Sequence edits to a nanobody against the putative regulatory protein ENT26_16975

The target is the putative regulatory protein ENT26_16975 from Chloroflexota, shown as a sequence that may be one domain of the full protein.

Target sequence: MNVALVHVGFGNVVALNRLLAIVAPESAPVRRLMRHAAERELTIDATCGHKTKAVLVLDTGAIVLSALSPETIANRVRNPRDARAEREPRSETEDL

Starting nanobody, numbered sequentially from its first residue like the target: QVQLVESGGGLVQAGGTLKLSCAASGSTSGIDVMAWYRQAPGKQRELVASILLGKYTKYADSVKGRFTISKDNAENTLYLRMNSLKPEDTAVYYCKAIQYTPPEVTNYWGQGTQVTVSS

This is the structural model for those sequences.
């Protein structure tokens, strides 16, 4: 089986086939979802203490918190290969 | 408890269109994620498309641009509009829902609906 991985910051990865959504944490419905997941210990914090910029929803209902923006993560989903750094001349500066 | 019932499958010629429906019934509050999966004979079940909060969508690369997922929140019904169908889209299509209710997160699956695309 070939499982693609997407990097979500600070050396953390998520299997692409388990990823159902990538959203910003700004809206009230998304914040409510974050609270519900935290109450059930279904939250994987990959921010390393930095501000959460994206919430990734997995196929189990668990969520991953990332300090990378949804756009940055979505671009990595489209270009998962190791040599992508040279192919993204305009990318957001992220504190990893 | 939630029940999911798929409909709209059938036999269609390549290039054709189908619209699948998945009606959710029962205690449907807290269904924040819904998705379509498919399984062709001899293959593993794979994600086709997902929708979070009726709004945020994700598609498998193989269907992007041809399929559209949407949800009618008032009727708790998930849809998949499938355009430009190919023989490779032949599979049983399954509806999935994830319900977030204190103290649980519960996953539900439908029984599936067959889609067959002839060349």

The structures and binding effects described here are all computed estimates, not measurements, and would need experimental confirmation.

The first variant combines two edits, L53W in CDR2 and N107T in CDR3. In the starting design, the binder's L53 packs against the target's P29 and V30, while the side chain of N107 hydrogen-bonds to the backbone of the target's T60. The variant is predicted to bind more weakly than the starting design, which remains the parent. W53 still covers P29 and V30, but T107 makes only slight contact with T60 and the hydrogen bond is gone. That loss may contribute, since threonine is shorter than asparagine and lacks its amide, though the two edits are not separated here.

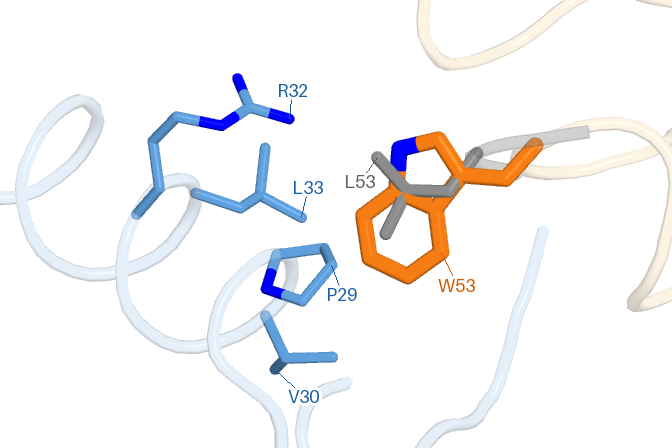
Close-up of the binder edit L53W, with the old side chain in gray, the new one in orange and the target's P29, V30, R32 and L33 in blue. Throughout, dashed lines are the polar contacts of just the one model drawn; some don't hold up in repeat predictions, and the text doesn't count them.

The next variant carries L52Y alone. L52, also in CDR2, packs in the parent against the target's A21, V23 and V57, a wholly hydrophobic group. The edit is predicted to weaken binding, and the parent is kept. The modelled pose is too uncertain for the contacts of Y52 to be read. One plausible reason is that tyrosine brings a larger, more polar side chain to a place lined with small and medium nonpolar residues.

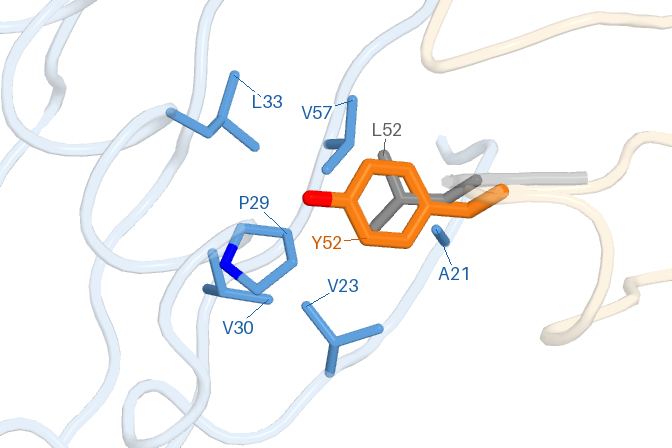
Close-up of the binder edit L52Y beside the target's A21, V23, P29, V30, L33 and V57.

Two CDR2 edits are then made together, L53F and K58F. The parent's L53 sits on the target's P29 and V30. Its K58 lies along the target's L19 and L20 and hydrogen-bonds through its side chain to the backbone of L19. This variant is predicted to bind more tightly than the parent and takes its place. F53 keeps P29 and V30 and adds the target's L33, while F58 keeps the packing on L19 and L20 but gives up the hydrogen bond. Greater hydrophobic contact may outweigh that lost bond, although the pair does not show how much each edit contributes.

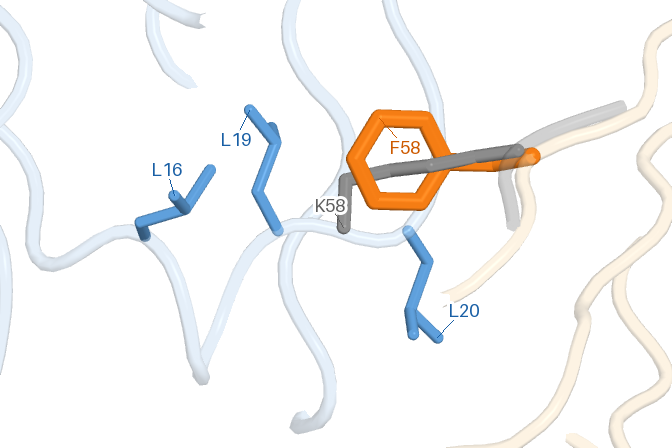
Close-up of the binder edit K58F beside the target's L16, L19 and L20.

In CDR3, P103E and N107L are tried as a pair. The backbone of the parent's P103 hydrogen-bonds to the target's R40, and the side chain of N107 hydrogen-bonds to the backbone of T60. Predicted affinity is higher for this variant, so both edits are carried forward. E103 retains the backbone hydrogen bond to R40, and L107 replaces its predecessor's hydrogen bond with packing on T60. A nonpolar side chain may suit the spot beside T60, but the benefit belongs to the pair and cannot be assigned to either edit.

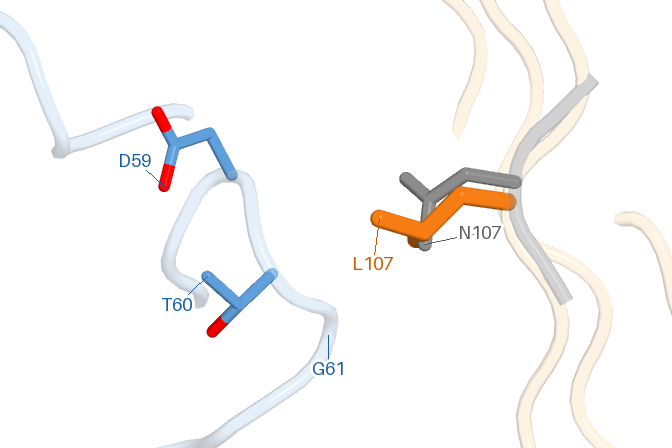
Close-up of the binder edit N107L beside the target's D59, T60 and G61.

The following variant pairs V33Y in CDR1 with F53L in CDR2, the second edit restoring the starting residue. In the parent, the binder's V33 packs on the target's L20, and F53 covers P29, V30 and L33. The variant is predicted to bind much more weakly, and the parent stands. No reliable pose emerges, so the new contacts cannot be described. Tyrosine is much bulkier than valine and may fit poorly near L20, but F53L also removes an aromatic ring, and the two effects remain entangled.

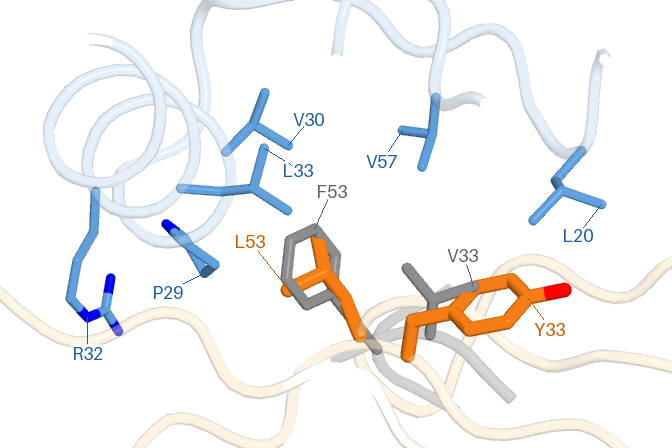
Close-up of the binder edits F53L and V33Y beside the target's L20, P29, V30, R32, L33 and V57.

P102R tests a CDR3 position where the parent's proline packs on the target's H36. Predicted affinity is essentially unchanged, and the parent is retained. R102 exchanges the packing on H36 for a salt bridge with the target's E39. The opposite charges are well matched, and the gain from pairing them may roughly offset the lost packing.

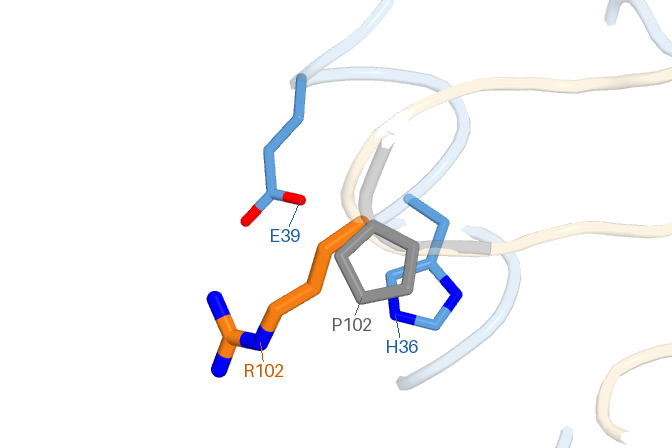
Close-up of the binder edit P102R beside the target's H36 and E39.

E104D shortens an acidic CDR3 side chain by one carbon while preserving its negative charge. In the parent, E104 only grazes the target's R40. The edit is predicted to strengthen binding, and the variant becomes the new parent. D104 itself still has only slight contact with R40, while the neighboring V105 of the binder gains packing on the target's G61. The contacts at position 104 do not explain the improvement; a small shift in the loop that favors V105 is one possibility.

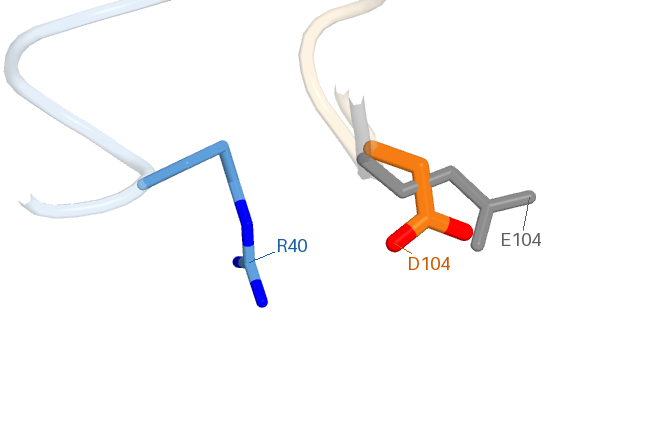
Close-up of the binder edit E104D beside the target's R40.

Two CDR2 positions change in the next variant, S50T and F58I. The parent's S50 packs on the target's L20 and hydrogen-bonds through its side chain to the backbone of that residue, while F58 packs on L20 and V77. The variant is predicted to bind much more weakly and is set aside. T50 keeps the hydrogen bond but not the packing, and I58 now touches A21 instead of L20 and V77. Elsewhere, the binder's V33 loses the target's L20 and its L52 loses A21. The extra bulk and branching of these side chains may disturb the packing around L20, though the pair does not reveal which edit matters more.

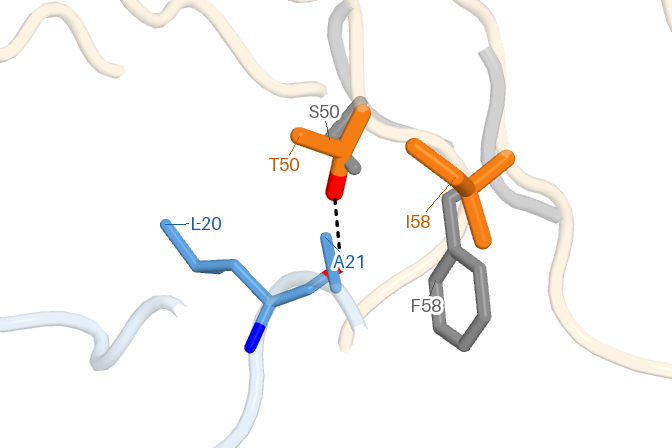
Close-up of the binder edits F58I and S50T beside the target's L20 and A21, with the old binder laid onto the new pose.

F58W is then made alone. The parent's F58 packs on the target's L20 and V77. The edit leaves predicted binding about where it was, and the parent does not change. W58 reaches more of the target, packing on L19, L20, I22 and V77 and hydrogen-bonding through its side chain to the backbone of L19. The contacts alone do not show why this larger set brings no predicted gain; the cost of placing a bulkier ring may cancel it.

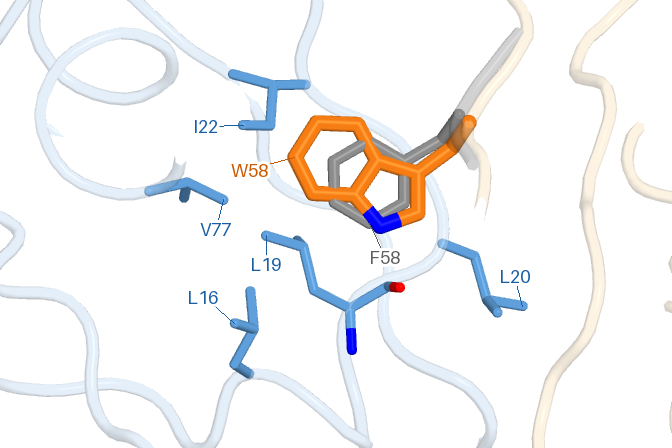
Close-up of the binder edit F58W beside the target's L16, L19, L20, I22 and V77.

I98V removes a single carbon from a CDR3 side chain that, in the parent, packs on the target's D59 and G61. The variant is predicted to bind much more weakly, so I98 stays. V98 has only slight contact with L20 and G61 and no longer packs on D59, and the binder's F58 loses its packing on L20. The shorter side chain probably cannot fill the same space, and the effect appears to spread beyond its own position.

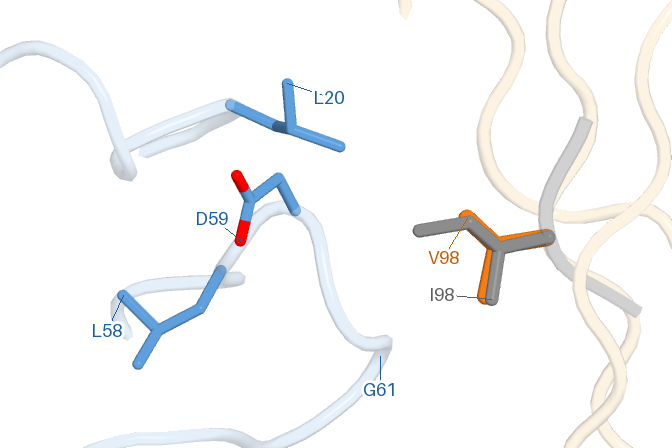
Close-up of the binder edit I98V beside the target's L20, L58, D59 and G61.

Another CDR3 pair follows, P102D and L107F. The parent's P102 packs on the target's H36, and its L107 packs on T60. Predicted affinity is far lower, and neither edit is kept. The backbone of D102 now hydrogen-bonds to the target's R40, while F107 still packs on T60. The binder's V105, however, loses its packing on both R40 and G61, and its D32 loses L33. The combined edits may shift the CDR3 loop away from its earlier fit, but the responsibility of each is unresolved.

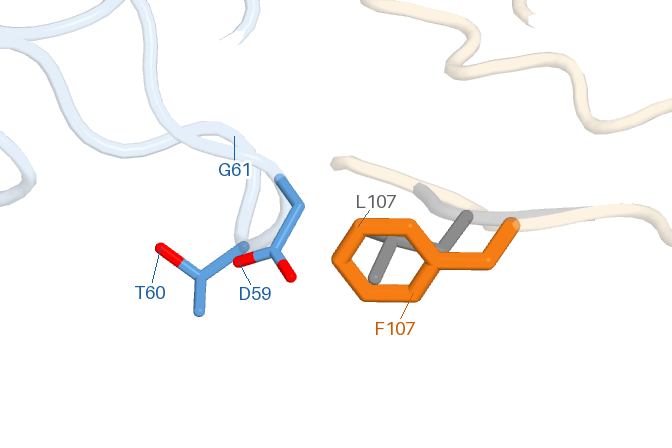
Close-up of the binder edit L107F beside the target's D59, T60 and G61.

Y100F removes one hydroxyl group from the middle of CDR3. The parent's Y100 packs on the target's L33, H36 and G61, and its side chain hydrogen-bonds to the backbone of G61. Without the hydroxyl, the variant is predicted to bind much more weakly, and the parent remains in place. F100 packs on the same three residues but cannot make the hydrogen bond. Its loss is the likeliest direct reason, accompanied by lost packing from the binder's D32, V33 and P102.

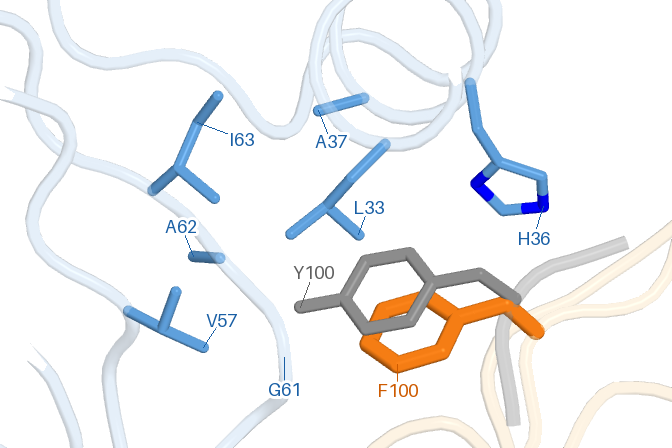
Close-up of the binder edit Y100F beside the target's L33, H36, A37, V57, G61, A62 and I63.

L52F returns to the CDR2 position tested earlier with tyrosine. The parent's L52 packs on the target's A21 and V23. The edit is predicted to weaken binding greatly, and leucine is kept. F52 actually touches more of the target, namely A21, V23, V30, L33 and V57. At the same time, the binder's F53 loses L33 and its F58 loses L20. The larger ring may crowd out its neighbors, so that contacts gained at one position are paid for at others.

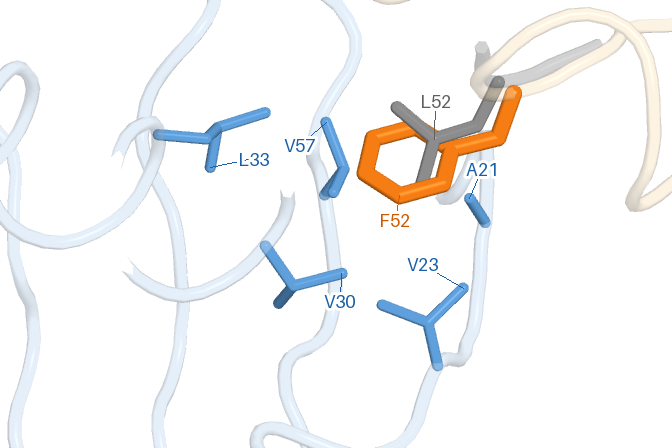
Close-up of the binder edit L52F beside the target's A21, V23, V30, L33 and V57.

F53E replaces a CDR2 aromatic ring with an acidic chain. In the parent, F53 packs on the target's P29, V30 and L33, with the target's R32 close by. The variant is predicted to bind much more weakly, and F53 is retained. E53 forms a salt bridge with R32 but keeps packing only on P29. The charge pairing apparently does not repay the loss of hydrophobic contact with V30 and L33, and several other binder contacts, including that of F58 with L20, disappear as well.

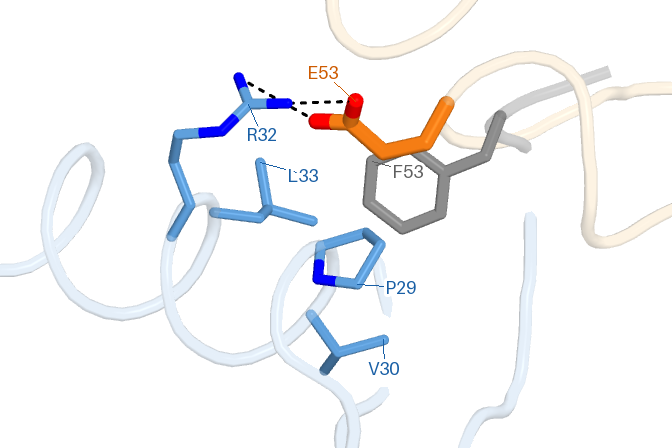
Close-up of the binder edit F53E beside the target's P29, V30, R32 and L33.

Y56R in CDR2 is next combined with P102L in CDR3. The parent's Y56 packs on the target's V23, and its P102 packs on H36. Together the edits are predicted to weaken binding, and the parent is unchanged. R56 still packs on V23, whereas L102 has only slight contact with H36, E39 and R40. The binder's I98 also loses its packing on D59. Weaker contact from position 102 may play a part, but the change at position 56 cannot be ruled out as a cause.

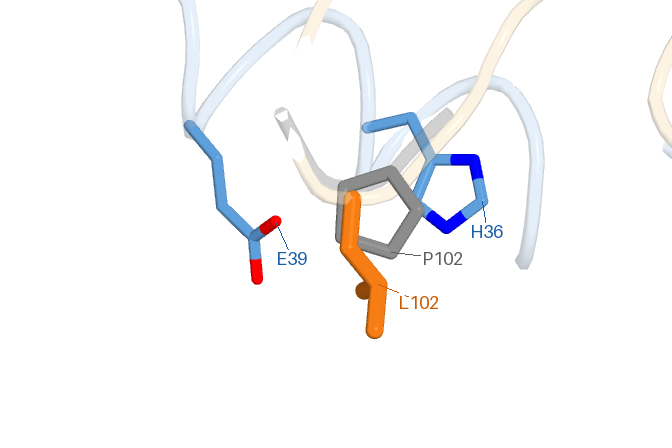
Close-up of the binder edit P102L beside the target's H36 and E39.

F58L places a smaller, nonaromatic side chain at the CDR2 position already tried with isoleucine and tryptophan. The parent's F58 packs on the target's L20 and V77. Predicted affinity is higher for this variant, which becomes the parent. L58 packs on L19, L20 and A21, giving up V77. Leucine is compact and flexible, and may settle more easily against this nonpolar strip than a rigid ring does.

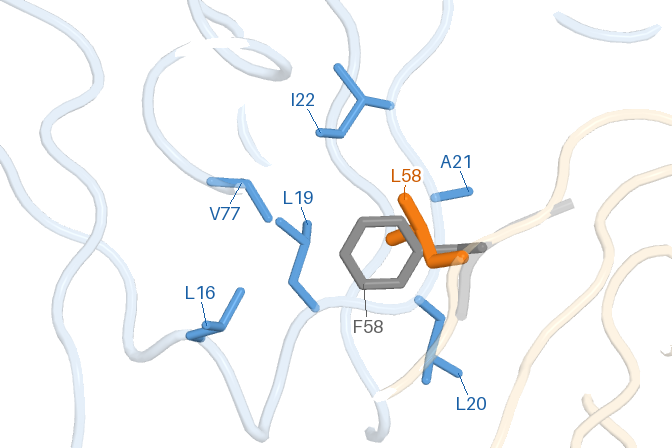
Close-up of the binder edit F58L beside the target's L16, L19, L20, A21, I22 and V77.

V105I and L107H alter two CDR3 positions at once. The parent's V105 packs on the target's R40 and L42, and its L107 packs on T60. The pair is predicted to bind more weakly, and the parent is kept. I105 retains both of its contacts, while H107 packs on T60 and adds a side-chain hydrogen bond to the backbone of that residue. The listed contacts therefore do not explain the decline. A polar ring at 107 or the extra carbon at 105 could carry a cost that they do not show.

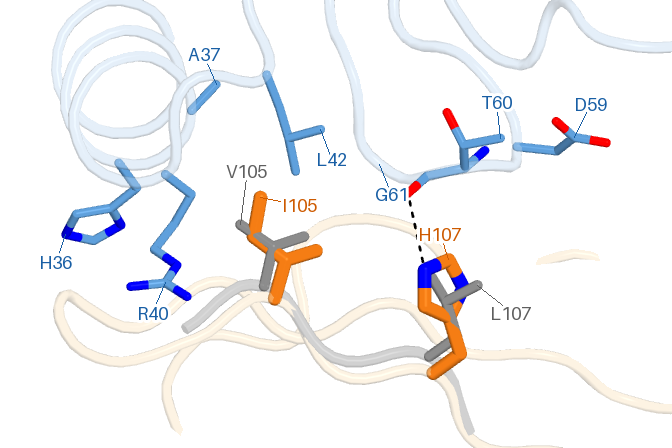
Close-up of the binder edits V105I and L107H beside the target's H36, A37, R40, L42, D59, T60 and G61.

The best design overall is thus the parent established by F58L. Relative to the starting nanobody it carries L53F, K58L, P103E, E104D and N107L, and it is predicted to bind much more tightly.

Final nanobody: QVQLVESGGGLVQAGGTLKLSCAASGSTSGIDVMAWYRQAPGKQRELVASILFGKYTLYADSVKGRFTISKDNAENTLYLRMNSLKPEDTAVYYCKAIQYTPEDVTLYWGQGTQVTVSS

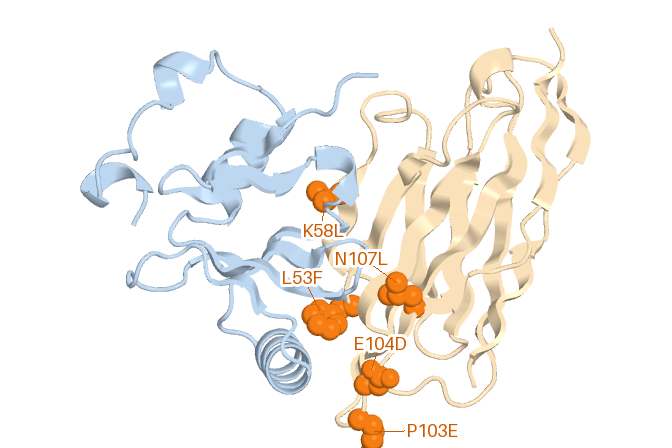
The whole final complex, with the target in pale blue, the binder in pale orange and the side chains that differ from the start shown as orange spheres.

Taken together, the predictions favor a binder that lays a hydrophobic CDR2 surface against this target and anchors it with a precisely fitted CDR3. At position 52, leucine suits the target's A21 and V23, and both aromatic replacements are predicted to weaken binding. At 53, phenylalanine covers P29, V30 and L33; an acidic residue is unfavorable there despite the salt bridge it can form with R32. At 58, leucine is favored over phenylalanine, and tryptophan offers no gain over phenylalanine. Isoleucine appears only alongside S50T, so its poor result is not clearly its own. For the same reason S50, which contacts L20 in the final model, is best left alone rather than regarded as proven essential.

In CDR3, the predictions favor keeping I98 for its fit against D59 and G61, and Y100 for both its ring and its hydroxyl, which reaches the backbone of G61. Position 102 is more tolerant: proline and arginine are predicted to perform about equally, while the poorer results with aspartate and leucine come from paired edits. Aspartate at 104 is favored over glutamate for reasons the contacts leave unclear. Leucine at 107 belongs to the best design, and every variant that replaces it does worse, but always with a second edit present; the support for glutamate at 103 is likewise shared with that leucine. The main things to avoid are added bulk at position 52, charge in place of the aromatic ring at 53, and even small trims to I98 or Y100. A longer list of contacts is not a sufficient guide, since L52F and F58W both gain contacts at their own positions without any predicted gain in affinity.